# Side-chain replacements in a nanobody against D-aminoacyl-tRNA deacylase

The starting design is a 125-residue nanobody, and its target is a bacterial D-aminoacyl-tRNA deacylase. At the outset, the nanobody has no reliably modelled position on the target. All structures and binding effects here are computed rather than measured, and they may be mistaken.

Target sequence: MKALVQRVSEASVSVNGQIVGQIAAGLLVYVGLEKADQDADLEWLGRKVLGMRVFADEAGKMNLPLGERGLLLVSQFTHTGDLRRGQRPGFDSAMSVSQARIWWPRVISFFQTRHHQVATGEFQADMKVASINDGPATFWLDSYSRTADKSFSASSFDNP

Starting design: QVQLVESGGGSVQAGGSLRLSCAASGNVSSLRVMGWFRQGPGKEREGVASILTGDGRTYYTDSVKGRFTISQDNAKNTIYLQMNSLKPEDTAMYFCAGSLIGFEGRILENLFDYWGRGTQVTVSS

This is the structural model for those sequences.
Amino acid sequence: MKALVQRVSEASVSVNGQIVGQIAAGLLVYVGLEKADQDADLEWLGRKVLGMRVFADEAGKMNLPLGERGLLLVSQFTHTGDLRRGQRPGFDSAMSVSQARIWWPRVISFFQTRHHQVATGEFQADMKVASINDGPATFWLDSYSRTADKSFSASSFDNP
Amino acid sequence: QVQLVESGGGSVQAGGSLRLSCAASGNVSSLRVMGWFRQGPGKEREGVASILTGDGRTYYTDSVKGRFTISQDNAKNTIYLQMNSLKPEDTAMYFCAGSLIGFEGRILENLFDYWGRGTQVTVSS
């Protein structure tokens, strides 16, 4: 399970010219559901999103987590795209639409039971996402990173 | 679990150079960002440099730009800090750190999950 997270001063999702979800200051989270996702992937990713200390305290230091700020959840598979084999992205790791329809309510429920200000996009809709990235501050999370035990020298990056 | 071990600290005269090393072991492929922090006498700990382990992009605090270089050796699971043109103000305990979260730009101390014990750098006038 992947997430792209933006710290925002505001964000909204529109479908057919109507706002279906919006927040003021908080986190905009694009969630990429993947074929191999299990409950532990959601739990890790969700706890990281809620606990990451990316908001300024009174001294101006990034010491505060999300707190009472808004959380806007958007289902997005395109950031799971694989370009290692060419200019056209491959999405072989992306969850099927039928499985994603089962999983997406679980993602929403995880956050709604742990955070009071949760807004969402509309699953499978043609969404227009507007945001002001405040920083800019952009973070990417990959739940499968926690299970990797190989050295980072084993990456294909090293062999020209 | 990840373990981070710094080495290469020591004493040097102003204008000199040192190279710090940080060897990572354990679940090292989980690290998205590695970096160096420092804490001088009576000061708060500050970010010095960071590197994205995936593509090698680097970030530096303004006080070290042009003098310090962070690099990685993927085969050895090691990052380095080459410190040139050292000043007495660079005297600090230097810490290696690793993050499970990918991020770019500003070096965000609170996102780092793993920390080394530190290595002392002392720059005499």
């Amino acid at each position: 399970m992947k997430a792209l997270v933006q710290r925002v001063s505001e964000a909204s999702v529109s479908v057919n010219g109507q706002i279906v979800g919006q927040i003021a200051a908080g986190l905009l989270v694009y969630v990429g559901l993947e074929k191999a996702d299990q409950d532990a992937d959601l739990e890790w990713l969700g706890r990281k999103v809620l606990g990451m200390r990316v908001f300024a305290d009174e001294a101006g230091k990034m010491n505060l987590p999300l707190g009472e700020r808004g959380l806007l959840l958007v289902s997005q598979f395109t950031h799971t795209g694989d370009l290692r084999r060419g200019q056209r992205p491959g999405f072989d790791s992306a969850m099927s639409v039928s499985q994603a329809r089962i999983w997406w309510p679980r993602v929403i429920s995880f956050f709604q039971t742990r955070h009071h200000q949760v807004a969402t996009g509309e699953f499978q809709a043609d969404m227009k996402v507007a945001s002001i990235n405040d920083g800019p501050a952009t973070f990417w999370l990959d739940s499968y990173s926690r299970t990797a035990d190989k050295s980072f020298s084993a990456s294909s990056f090293d062999n020209p | 679990q990840v373990q981070l071990v710094e080495s290469g600290g020591g004493s040097v005269q102003a204008g000199g150079s040192l190279r710090l090393s940080c060897a990572a072991s354990g679940n090292v492929s989980s690290l998205r960002v590695m970096g160096w922090f420092r804490q001088g006498p009576g000061k708060e700990r500050e970010g010095v440099a960071s590197i994205l382990t995936g593509d090698g992009r680097t970030y530096y605090t303004d006080s070290v730009k042009g003098r310090f270089t962070i690099s990685q050796d993927n085969a050895k699971n090691t990052i380095y800090l080459q410190m040139n043109s050292l000043k007495p103000e660079d005297t600090a305990m230097y810490f290696c750190a690793g993050s499970l979260i990918g991020f770019e730009g500003r070096i965000l101390e609170n996102l780092f999950d793993y920390w080394g014990r530190g290595t002392q750098v002392t720059v005499s006038s």

Residues are numbered sequentially along each chain, not by an antibody scheme. Every replacement is made in the binder, on the best design so far.

## R32Y and G102E

R32Y in CDR1 with G102E in CDR3 gives a predicted worse binder than the starting design. The pair removes a positive charge and adds a negative one, but neither design docks convincingly, so contacts cannot explain the loss.

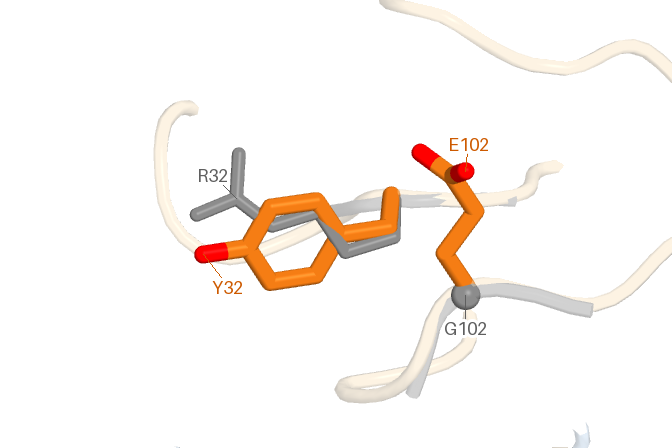
R32Y and G102E, with old side chains gray and new ones orange; target residues, blue in the close-ups, are too distant to appear here. The close-ups each come from a single predicted structure, whose polar contacts are dashed; the discussion ignores those that don't recur across predictions.

## S30G and L52F

Once S30G in CDR1 and L52F in CDR2 are made, the binder is expected to grip more loosely. Glycine adds flexibility and phenylalanine adds aromatic bulk, yet the placement stays uncertain.

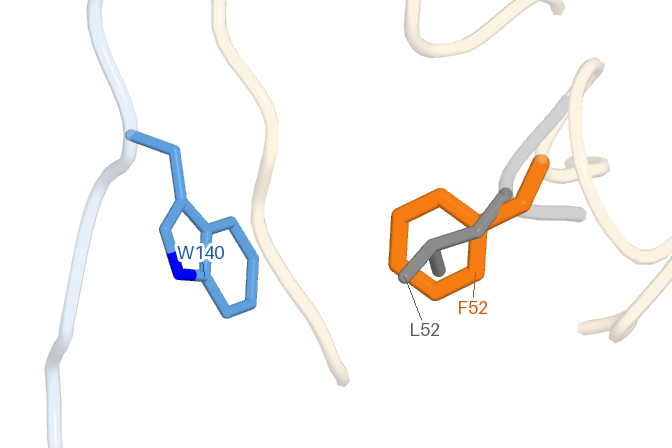
L52F with target Trp140.

## N27L and N110L

For predicted binding, N27L with N110L is detrimental. Amides in CDR1 and CDR3 become hydrocarbon side chains that cannot hydrogen bond, and no dependable interface emerges.

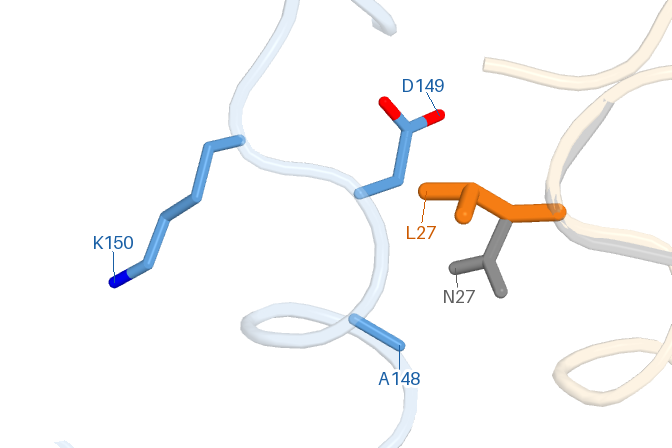
N27L with target Ala148, Asp149 and Lys150.

## V28T, L52N and G102E

The variant with V28T, L52N and G102E underperforms the starting design in modelled binding. All three CDRs become more polar, without settling the binder in place.

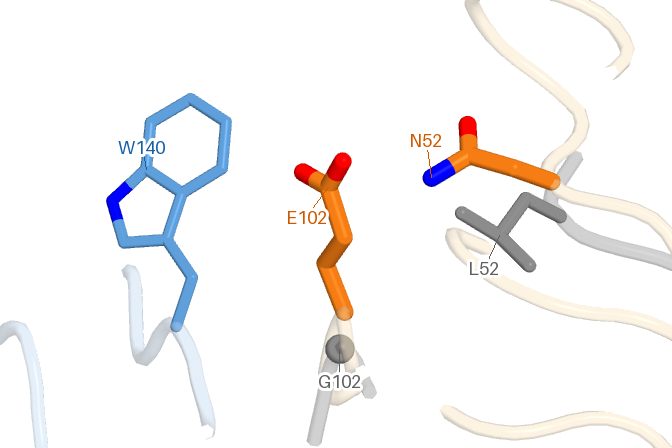
G102E and L52N with target Trp140.

## N27E and G102L

N27E with G102L weakens predicted binding. CDR1 gains a charge and CDR3 trades a flexible glycine for a bulky leucine, but there are no trustworthy contacts to interpret.

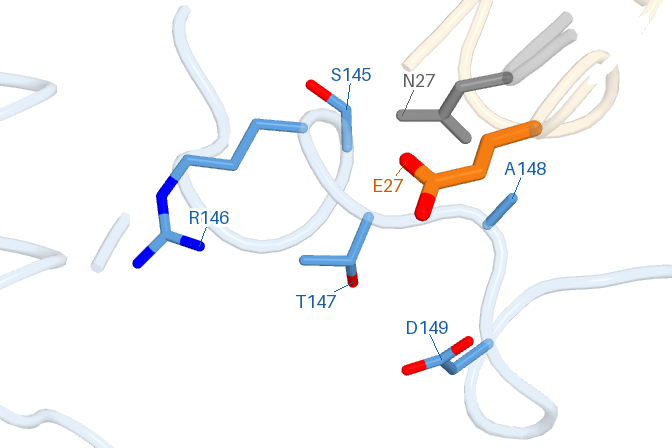
N27E with target residues Ser145 through Asp149.

## V28I and L52P

The computed verdict on V28I with L52P is that it destabilizes binding. Isoleucine slightly enlarges a CDR1 side chain and proline constrains the CDR2 backbone; the docking remains unresolved.

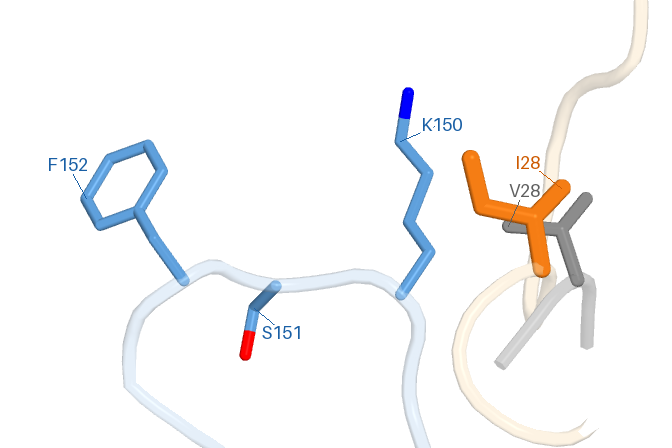
V28I with target Lys150, Ser151 and Phe152.

## G102K and L108I

The variant carrying G102K and L108I, both in CDR3, is a predicted worse binder. One adds a long, positive side chain and the other moves a branch closer to the backbone. Their roles cannot be separated, and the starting design remains the best so far.

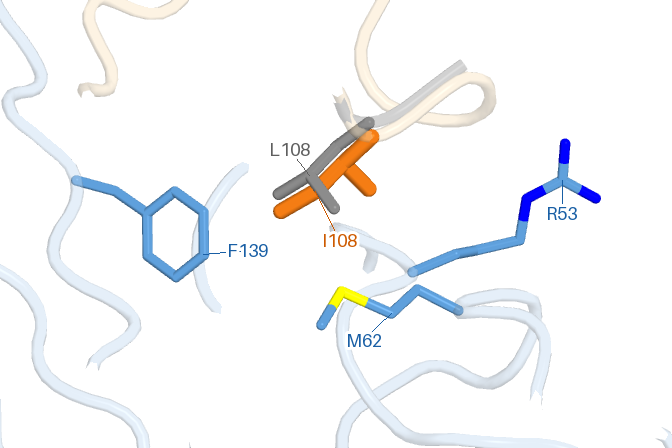
L108I with target Arg53, Met62 and Phe139.

## S29M and F103I

With S29M in CDR1 and F103I in CDR3, the modelled grip is looser. A small hydroxyl gives way to a long thioether and an aromatic ring is lost, again without a clear binding position.

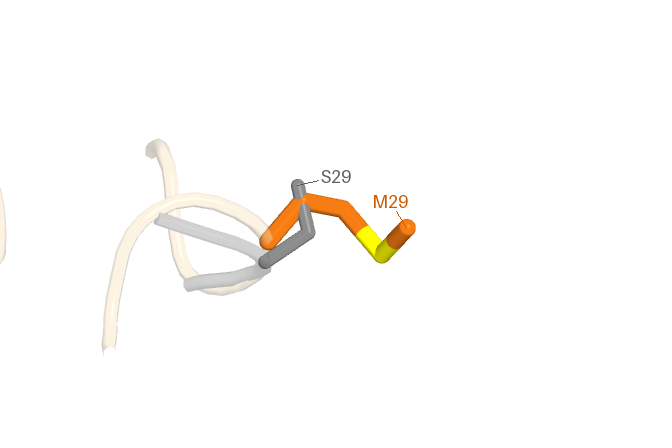
S29M, with no target residue near enough to draw.

## F103W and L108I

F103W with L108I is beneficial for predicted binding, and both are carried forward. The binder now docks convincingly: its Trp103 rests against target Phe139, and its Ile108 against target Met62 and Phe139.

Phe139 lies in a target strand and Met62 in a loop, offering nonpolar surface that plausibly suits a broad indole and a branched hydrocarbon. L108I did not suffice alongside G102K, but neither replacement is tested alone, so the credit belongs to the pair.

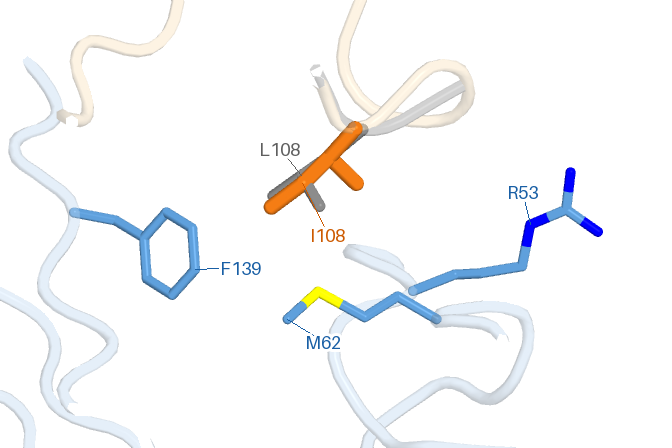
L108I with target Arg53, Met62 and Phe139.

## R32K and R57K

The variant with R32K and R57K outperforms the best design so far in predicted binding, and both replacements are kept. In CDR1, Arg32 formed a salt bridge with target Asp142, whereas Lys32 only grazes target Trp140, Asp142 and Ser145. Position 57 in CDR2 has no lasting target contact with either side chain. The contacts do not explain the gain, though they suggest that this salt bridge is dispensable.

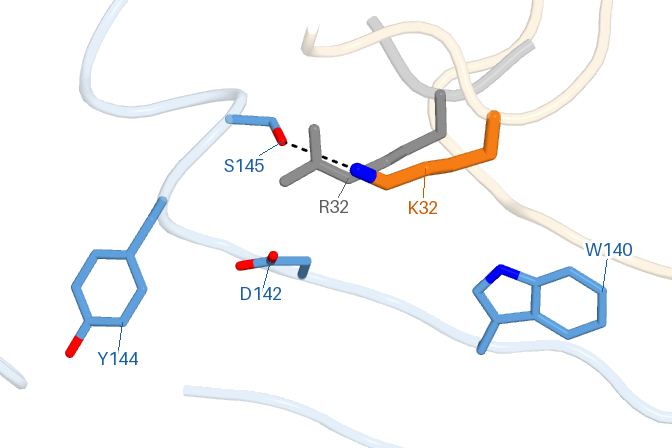
R32K with target Trp140, Asp142, Tyr144 and Ser145.

## I101G, N110Q and D113Q

Together, I101G, N110Q and D113Q greatly weaken predicted binding, and the binder loses its defined position. All three alter CDR3 contacts. Ile101 lay against target Phe139 and Leu141. Asn110 packed against target Arg53 and hydrogen bonded to target Asn63 and the backbone of target Met62. Asp113 formed a salt bridge with Lys48 on a target helix.

Glycine removes the hydrophobic side chain, while the glutamines lengthen one amide and erase a charge. Any of these could contribute.

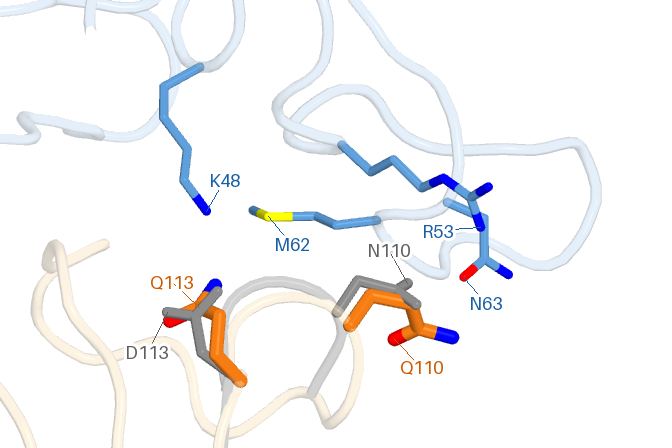
N110Q and D113Q with target Lys48, Arg53, Met62 and Asn63.

## E104I and I108A

The model judges E104I with I108A strongly destabilizing for binding, and leaves the docking uncertain. In CDR3, Glu104 lay against target Trp140, and Ile108 covered target Met62 and Phe139. Alanine probably cannot fill that space, while isoleucine at 104 changes both shape and charge.

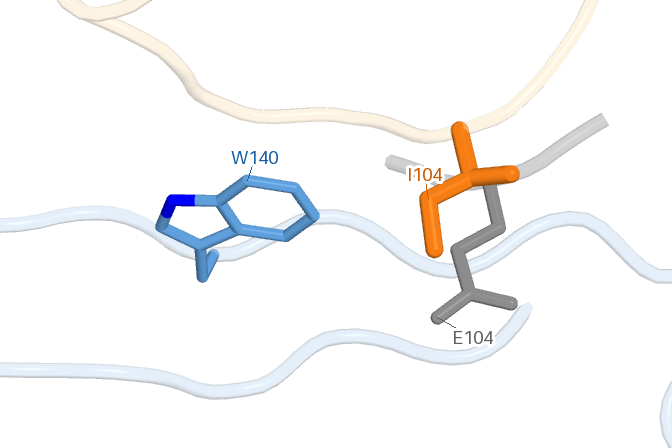
E104I with target Trp140.

## K32Y and W103F

K32Y with W103F yields a predicted worse binder, in a shifted pose. Where Lys32 made only glancing contact, Tyr32 packs against target Trp140 and Asp142 and hydrogen bonds to the latter. Phe103 still meets target Phe139, as Trp103 did. The smaller ring or the shift may cost more than tyrosine gains: added contacts need not improve a design.

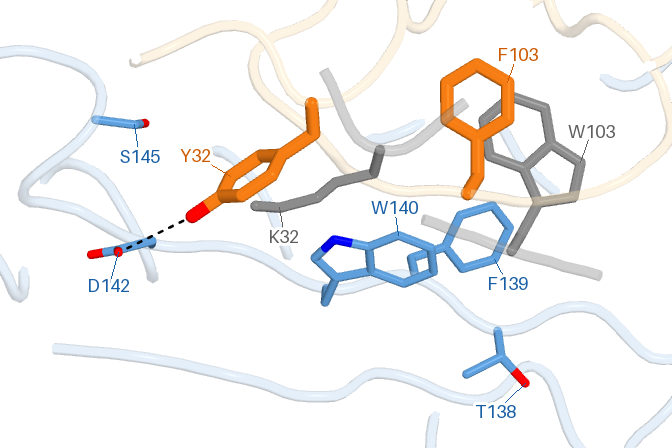
K32Y and W103F with target Thr138, Phe139, Trp140, Asp142 and Ser145.

## V28N, L100Y and G102F

Once V28N, L100Y and G102F are made, the expected grip is far looser and the binder has no settled placement. Val28 had touched target Phe157, Leu100 had rested on the target's helical Trp44, and Gly102 had made a backbone-to-backbone hydrogen bond with target Trp140. Two new rings may crowd CDR3 against the target, while asparagine is a poorer partner for a phenyl ring.

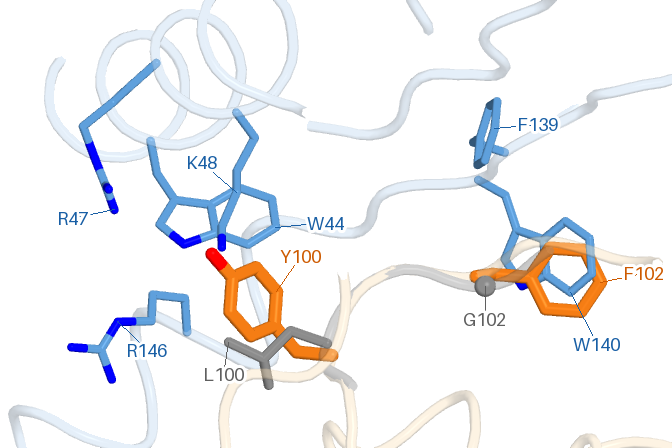
G102F and L100Y with target Trp44, Arg47, Lys48, Phe139, Trp140 and Arg146.

## L100P and G102E

L100P with G102E is detrimental to modelled binding. Pro100 retains leucine's contact with target Trp44, and Glu102 keeps the backbone bond to target Trp140 while also packing against it.

However, the pose shifts. Binder Asn27 gains packing and a hydrogen bond to the backbone at target Thr147, but binder Leu52 and Glu104 leave target Trp140, and binder Leu111 leaves target Val54. These more distant losses may outweigh the gains.

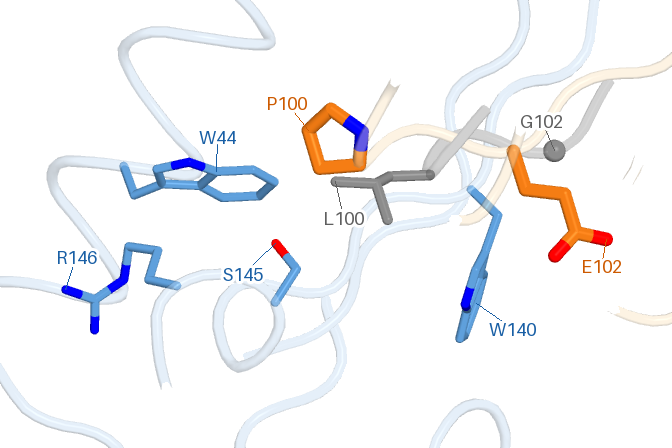
G102E and L100P with target Trp44, Trp140, Ser145 and Arg146.

## S30G and M34I

The variant with S30G and M34I outperforms the best design so far in computed binding, so both CDR1 replacements are carried forward. Ser30 packed against target Ser145, while Gly30 merely brushes target Ser145 and Ala148. Neither Met34 nor Ile34 steadily touches the target. An effect on loop shape is possible, but the contacts offer no explanation.

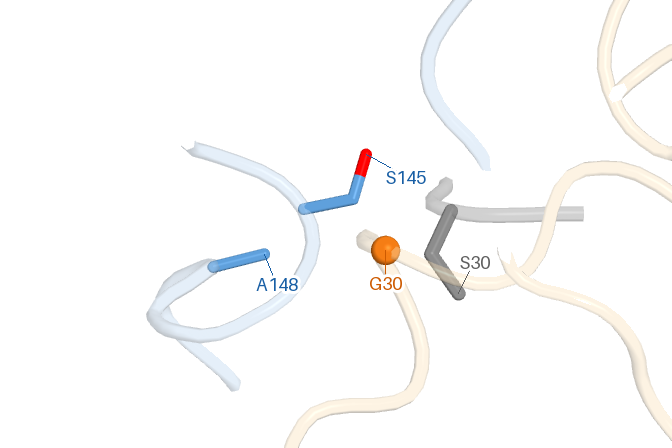
S30G with target Ser145 and Ala148.

## G30S and N110K

G30S with N110K sharply weakens predicted binding, leaving no reliable pose. Gly30 had only light contact, but Asn110 had hydrogen bonded to target Arg53, Asn63 and the Met62 backbone. Lysine cannot reproduce an amide's bonding pattern and brings positive charge toward target Arg53, which may be unfavorable in this sequence context.

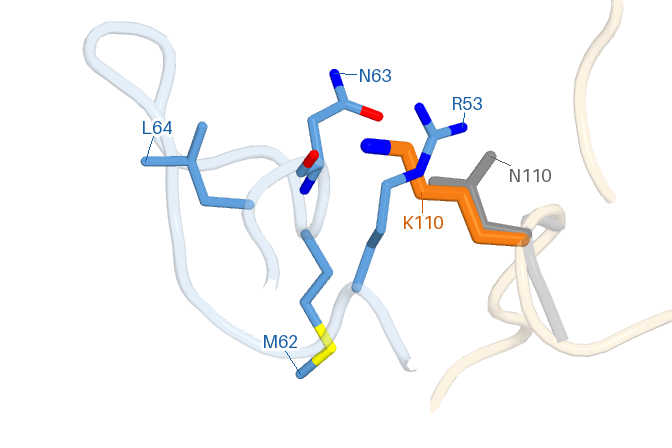
N110K with target Arg53, Met62, Asn63 and Leu64.

## G30S, R106D and N110K

The computed verdict on G30S, R106D and N110K together is that they stabilize binding, and all three are kept. The pose shifts, and Ser30 again packs against target Ser145. In CDR3, Arg106 had touched target Met62, whereas Asp106 has no steady partner. Lys110 lacks asparagine's hydrogen bonds and packs against target Arg53 despite their like charges.

This variant differs from the preceding one only by R106D, so that replacement accounts for the recovery. Reversing the charge at 106 may make Lys110 tolerable near the target's positive residues, though no direct contact establishes this.

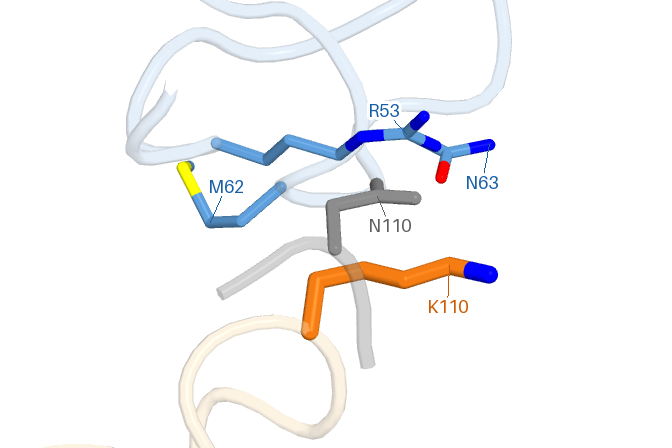
N110K with target Arg53, Met62 and Asn63.

## The resulting design

The last variant is the best overall, with a confidently modelled interface and far better predicted binding than the start. It carries R32K, M34I, R57K, F103W, R106D, L108I and N110K.

Final design: QVQLVESGGGSVQAGGSLRLSCAASGNVSSLKVIGWFRQGPGKEREGVASILTGDGKTYYTDSVKGRFTISQDNAKNTIYLQMNSLKPEDTAMYFCAGSLIGWEGDIIEKLFDYWGRGTQVTVSS

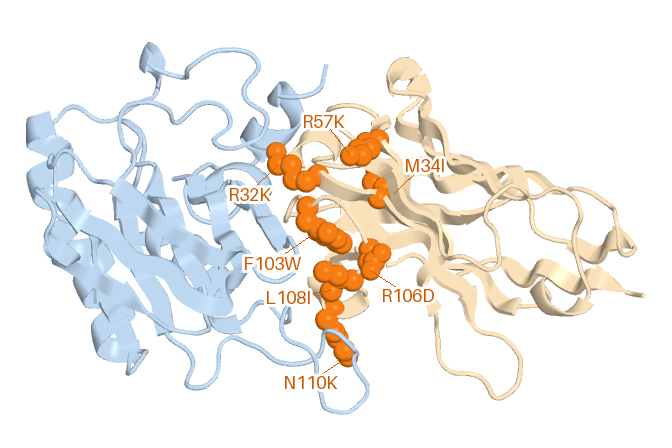
The final complex, with the target pale blue, the binder pale orange and side chains that differ from the start as orange spheres.

## What this target wants from a binder

The predictions favor a hydrophobic CDR3 surface around target Phe139, supplied by binder Ile101, Trp103, Ile108 and Leu111. These residues also cover target Met52, Val54, Met62 and Leu141. Binder Leu100 meets target Trp44, and binder Leu52 and Glu104 meet target Trp140. Glycine is favored at 102, where the backbone bonds to target Trp140; every variant replacing it fares worse, although each has other changes too.

Acidic side chains suit the target's positive residues. Binder Asp113 pairs with target Lys48, binder Glu104 with target Arg85, and the binder's framework Glu44 with target Lys61. In CDR1, small polar Asn27 and Ser30 engage target Ser145.

The predictions argue against combinations that shrink the side chains at 101, 103 or 108, add aromatic bulk at 100 and 102, or remove the acids at 104 or 113. At 110 they favor asparagine, or lysine when Asp106 accompanies it. Because replacements come in groups, most of these preferences remain inferences.